# Side-chain changes in a minibinder against YlbF

A tyrosine is the only aromatic residue in the helical site considered here, on the cell fate regulator YlbF (YheA/YmcA/DUF963 family) from Alicyclobacillus. The binder is a 64-residue minibinder that lays two helices across this site. All structures and binding outcomes below are computed, not measured.

Target sequence: MNSPKPVDMVELLSLTEELADAILESDEVKAYQEAEAKLQNNPKARKLLQQFQDLTEQIAELQARGVPAIHMANMLKTLESVKQELDSEPEAVLLQKSAENVENLLEQIGKQMARPLTEPYTFKKD

Starting binder sequence: MRKERIESLLAIISAIFFLILLRIFIKINKKNGRDSATKRFFLPRLLRVASKELEEFYEALNSR

Each trial alters the current lead, the best design up to that point, and is judged against it.

## Trial 1: T38Y

Binder T38, early in the second helix, rests against target E36. With T38Y, the binder is predicted to bind far less avidly, and the change is dropped. No reliable bound arrangement emerges, perhaps because tyrosine is too bulky for the space threonine occupies.

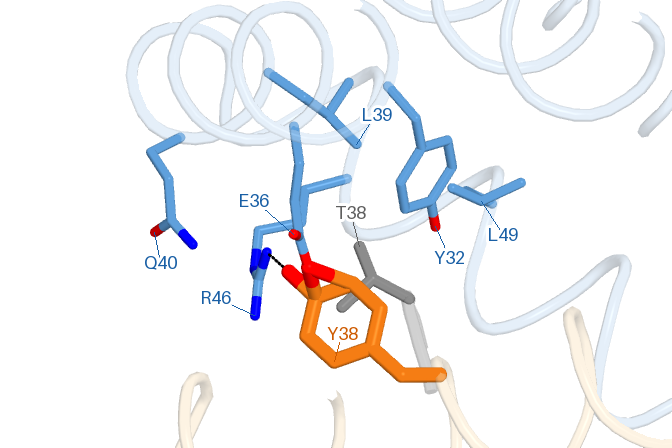
T38Y near target Y32, E36 and L39, with the old side chain gray, the new one orange and target residues blue. Dashes in these pictures mark polar contacts in a single prediction; the text follows the consensus of the predictions, so the two can differ.

## Trial 2: R64H

The binder's terminal R64 hydrogen-bonds to the backbone of target L117. R64H is predicted to be affinity-neutral and is not kept. Histidine makes no lasting contact, which suggests that the hydrogen bond contributes little.

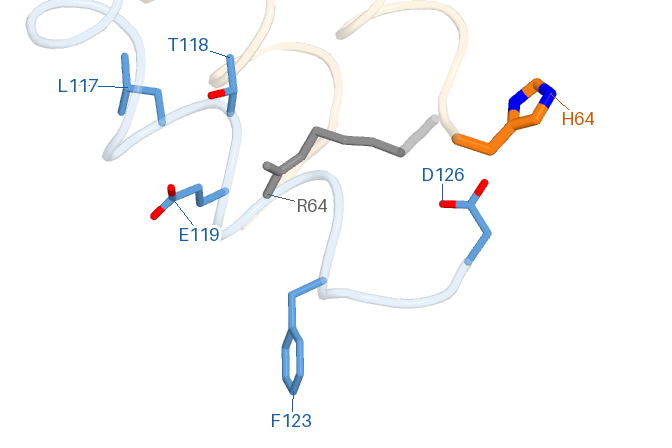
R64H near target L117, T118 and E119.

## Trial 3: I16L

Binder I16, in the first helix, touches target L12, T16 and M113. If I16L is introduced, the target is expected to find the binder a tighter partner, and this variant becomes the current lead. Leucine lies against target T16, while binder R23 loses its salt bridge to target E17. These sparser contacts do not explain the gain.

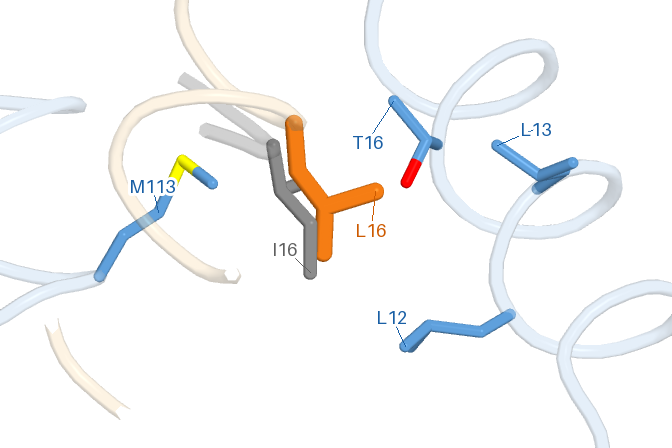
I16L near target L12, L13, T16 and M113.

## Trial 4: L46D

Binder L46, in the second helix, only grazes target L106. With L46D, predicted binding is far weaker, so leucine stays. The complex is no longer modelled with confidence. The leucine may support packing between the binder's own helices, where a charge would be costly to bury.

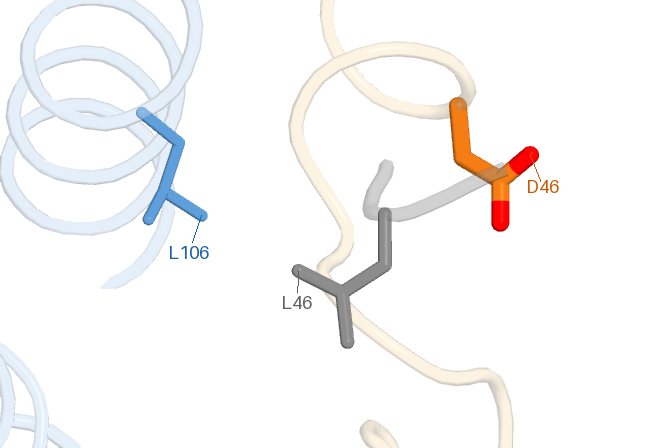
L46D laid onto the earlier design's pose, beside target L106.

## Trial 5: A37V

Binder A37, near the start of the second helix, makes a backbone hydrogen bond to target Q53. The prediction classes A37V as affinity-enhancing, and it is carried forward. Valine keeps that bond and also meets target L49, so added hydrophobic contact probably accounts for the gain.

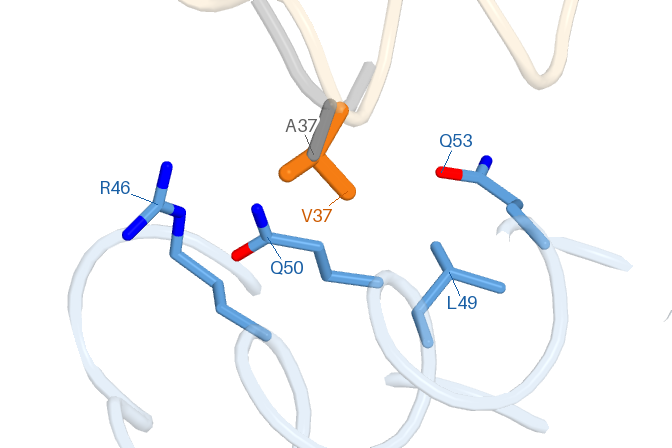
A37V near target R46, L49, Q50 and Q53.

## Trial 6: L21W

Binder L21, in the first helix, sits against target L106. If L21W is built in, the binder is expected to be a much looser partner, and the current lead stands. The variant has no dependable placement on the target, plausibly because the large indole overfills a snug leucine-to-leucine contact.

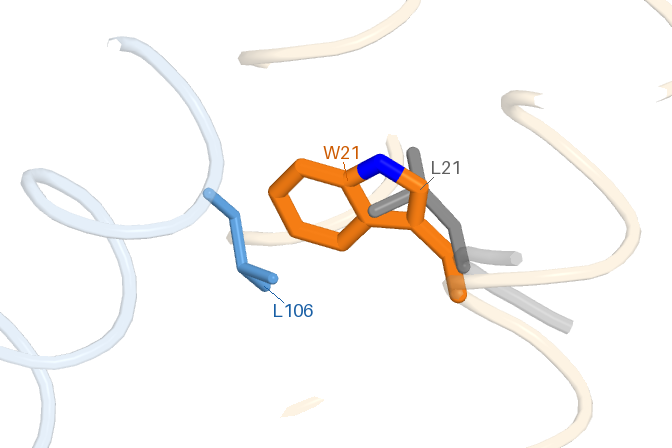
L21W beside target L106.

## Trial 7: E56D

Binder E56, late in the second helix, lies along target K111 and forms a salt bridge with it. With E56D, the binder is predicted to bind much as before, and glutamate is retained. The shorter aspartate scarcely reaches the lysine, and binder R64 loses its hydrogen bond to target L117. Both interactions therefore seem dispensable.

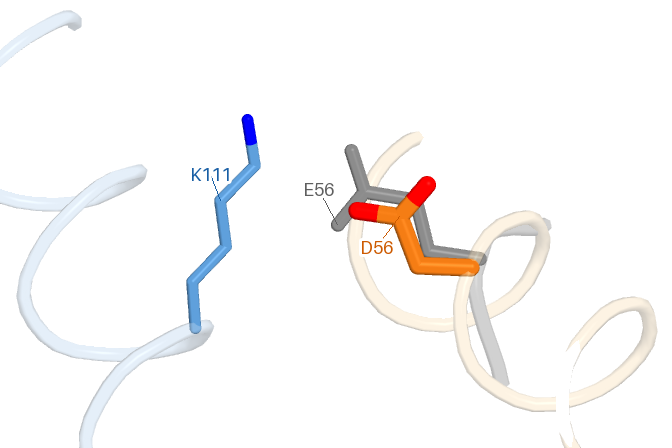
E56D beside target K111.

## Trial 8: I20L+K27M+R48Q

In the binder's first helix, I20 contacts target T16, L19, A20 and M113, and binder K27 contacts target L24. In its second helix, R48 pairs with target E103. The combination is computed to be affinity-reducing and is discarded.

Binder L20 trades target M113 for I23, binder M27 still meets target L24, and binder Q48 has no steady partner. Binder E56 also stops packing against target K111. The lost salt bridge or the altered packing could be responsible, but no change is isolated.

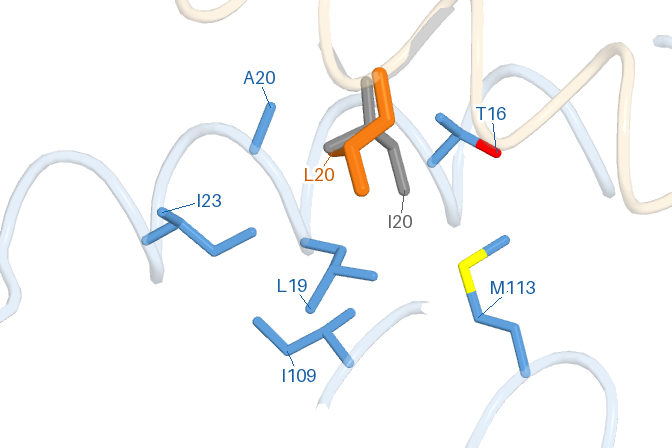
I20L near target T16, L19, A20, I23 and M113.

## Trial 9: F42S

Binder F42, in the second helix, presses against the target's tyrosine, Y32, and its V102. If F42S is introduced, a far looser partnership is predicted, and the change is rejected. No convincing complex results. Small, polar serine probably leaves this hydrophobic patch uncovered.

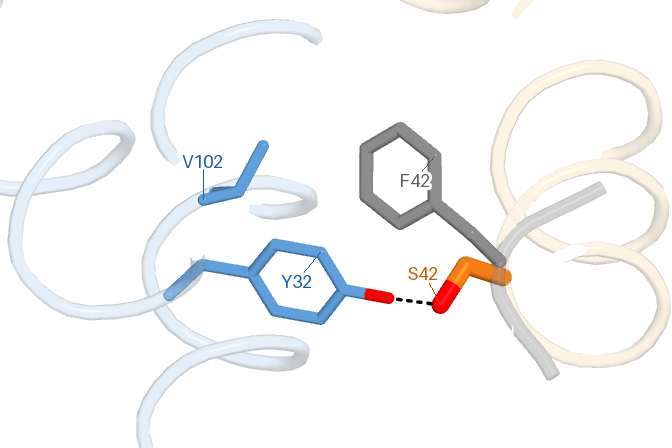
F42S near target Y32 and V102.

## Trial 10: F17N

Binder F17, midway along the first helix, covers target L106, G110 and M113. With F17N, the binder is expected to bind far less avidly, so phenylalanine remains. The variant cannot be placed reliably. Glycine leaves a hollow on the target helix that a broad, flat ring probably fills much better than asparagine.

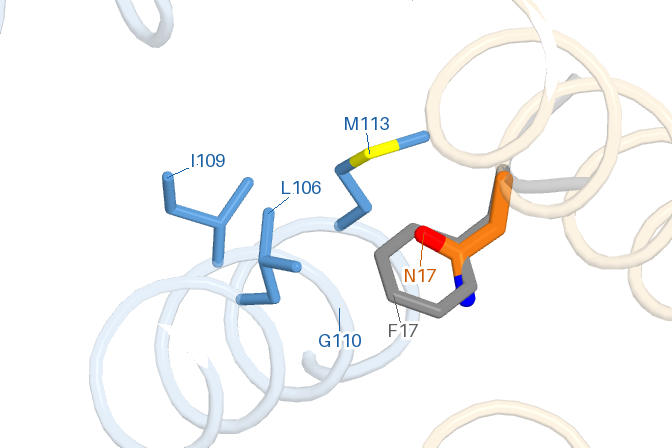
F17N near target L106, I109, G110 and M113.

## Trial 11: L16I+I24T+K27E

Along the current lead's first helix, L16 now touches target L12, binder I24 touches target I23 and L24, and binder K27 touches target L24. The set is predicted to be strongly affinity-reducing and is not adopted.

The bound arrangement becomes uncertain. L16I undoes an earlier gain, threonine offers less hydrophobic surface, and glutamate may be repelled by target D21 and E25. Their separate contributions are unknown.

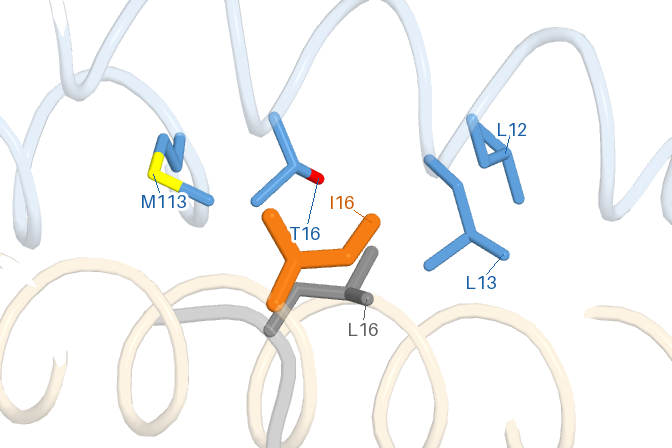
L16I near target L12, L13, T16 and M113.

## Trial 12: I28V

Binder I28, late in the first helix, lightly brushes target L24, V29, Y32, Q33 and E36. If I28V is made, the target is expected to find an essentially unchanged partner, and isoleucine stays. Valine settles against target Y32, so a slightly smaller branched side chain appears sufficient.

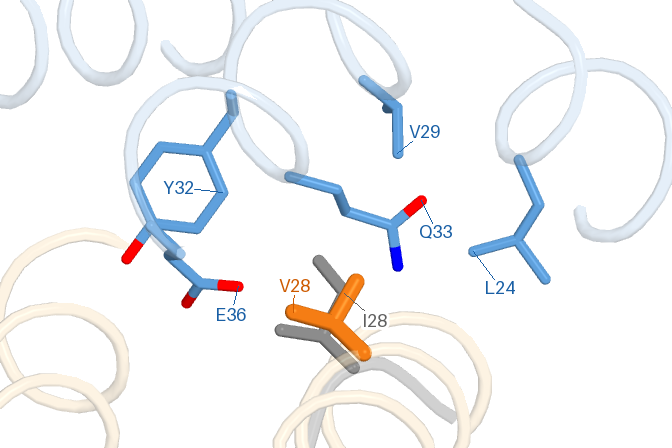
I28V near target L24, V29, Y32, Q33 and E36.

## Trial 13: F17M

This change again replaces binder F17, which spans target L106, G110 and M113. With F17M, modelled binding is far weaker, and the current lead is unchanged. No trustworthy pose is found. Because methionine is nonpolar, the two replacements together suggest that the ring's size and shape matter beyond hydrophobicity alone.

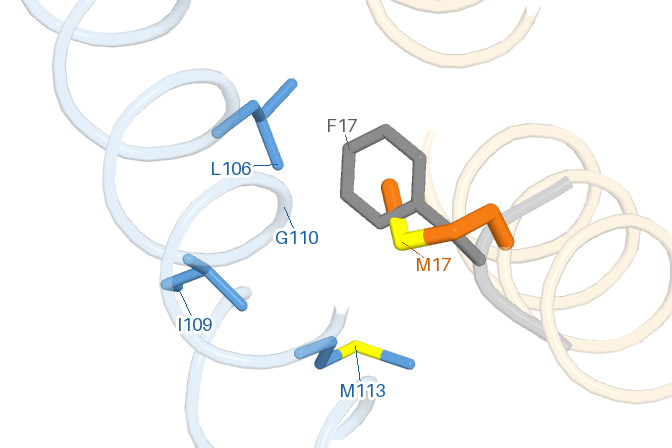
F17M near target L106, I109, G110 and M113.

## Trial 14: L46K

Binder L46, in marginal contact with target L106, here becomes lysine. L46K is computed to be sharply affinity-reducing and is set aside. Its placement on the target is unresolved. Charges of both signs fare badly here, consistent with a hydrophobic role within the binder's fold.

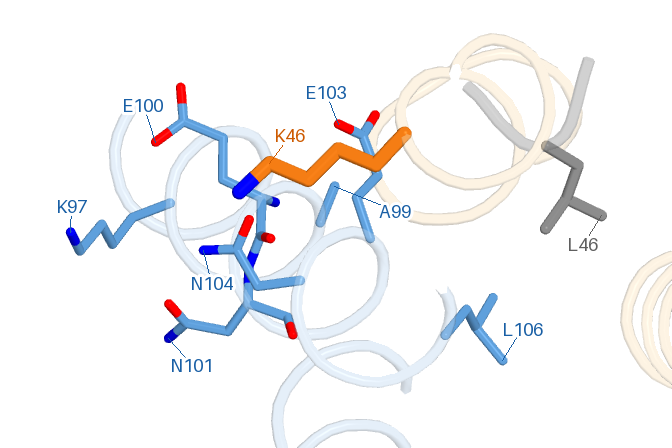
L46K laid onto the earlier design's pose, near target A99, E103 and L106.

## Trial 15: S36P

Binder S36 begins the second helix and has no consistent target contact. If S36P is engineered in, the binder is predicted to be a tighter partner, and it becomes the current lead.

Proline only skims target R46, but binder N32, V37 and K52 gain packing against target E36, R46 and E107, respectively, while binder F41 loses target Q96. Proline suits the first turn of a helix and may stiffen this junction in a favorable position.

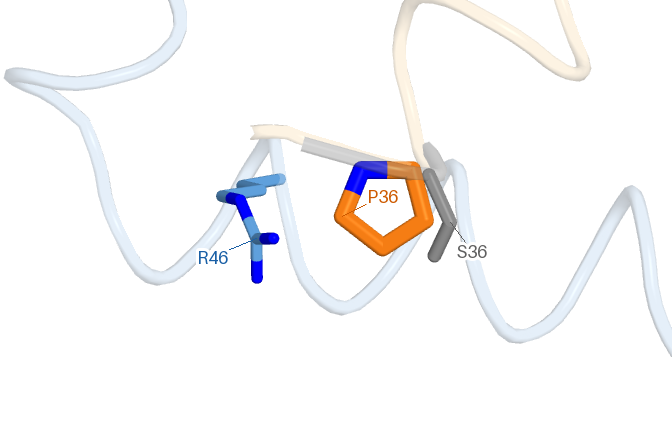
S36P beside target R46.

## Trial 16: A11S+K31R+F42L

In the binder's first helix, A11 has no stable target contact and K31 just reaches target Q33. In its second helix, F42 meets target Y32 and V102. Together the changes are predicted to be affinity-enhancing, and all three are carried forward.

Binder S11 still lacks a steady partner, whereas binder R31 lies against target L24, forms a salt bridge with target E25 and hydrogen-bonds to target Q33. Binder L42 keeps target Y32 but loses V102. The arginine's network is a plausible contributor, although the gain cannot be assigned to any single change.

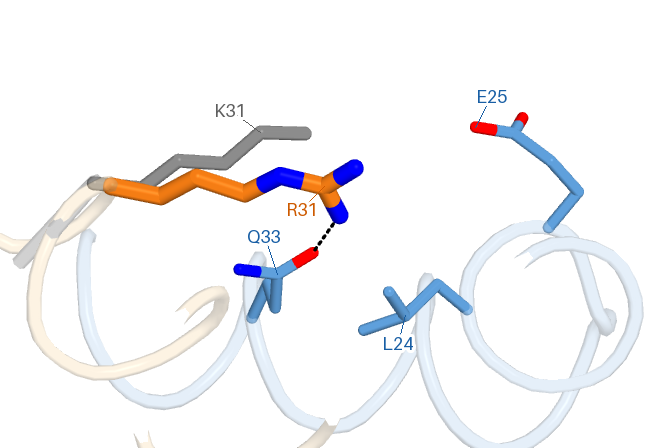
K31R near target L24, E25 and Q33.

## Trial 17: R45I

Binder R45, in the second helix, runs along target A99 and E103 and forms a salt bridge with the latter. With R45I, the binder is predicted to bind far less avidly, so arginine is retained.

Isoleucine still touches target E103 but cannot pair with its charge, which probably explains the loss. Binder K52 gains a salt bridge to that glutamate and binder F17 reaches target I109, apparently without compensating. Binder I28 also loses target V29 and Y32.

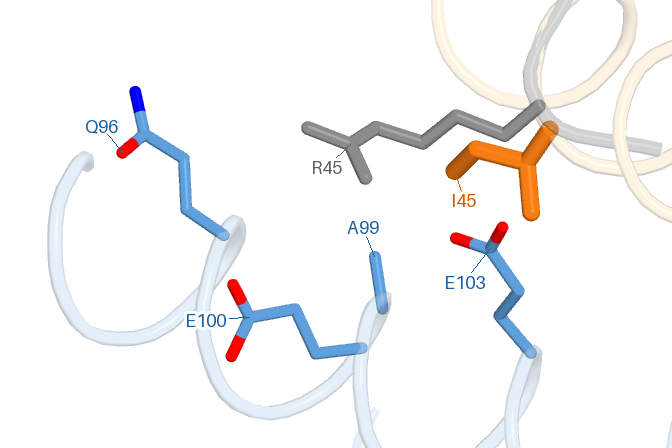
R45I near target Q96, A99, E100 and E103.

## The resulting design

The best design overall carries A11S+I16L+K31R+S36P+A37V+F42L. It is predicted to bind far better than the starting design, with a confidently modelled interface.

Final binder sequence: MRKERIESLLSIISALFFLILLRIFIKINKRNGRDPVTKRFLLPRLLRVASKELEEFYEALNSR

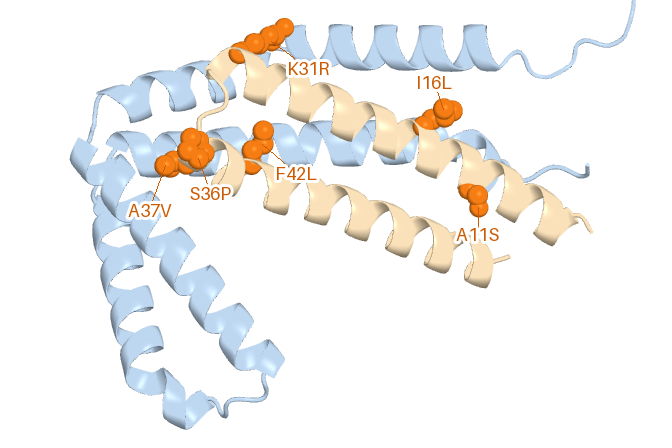
The whole final complex, with the target pale blue, the binder pale orange and side chains that differ from the start as orange spheres.

## What the target wants from a binder

The predictions favor a hydrophobic face on the binder's first helix, with phenylalanine at 17 over target G110, leucine at 21 against target L106, and leucine rather than isoleucine at 16. Binder I20 and I24 extend this face, though they are changed only in combinations. Binder L9, L10 and I13 cover target L117 but are untested.

On the binder's second helix, the predictions favor proline at 36, valine at 37 against target L49, and arginine at 45 paired with target E103. Binder position 42 appears to need a sizeable nonpolar side chain, leucine or phenylalanine, which meets target Y32 alongside the untested binder F41. Binder R31 adds polar contacts at the rim as part of a favorable combination, while conservative changes at binder 28 and 56, and histidine at 64, make little difference.

In the binder, the predictions disfavor bulky aromatics at 21 and 38, asparagine or methionine at 17, serine at 42, isoleucine at 45, and a charge of either sign at 46, even though that position hardly touches the target.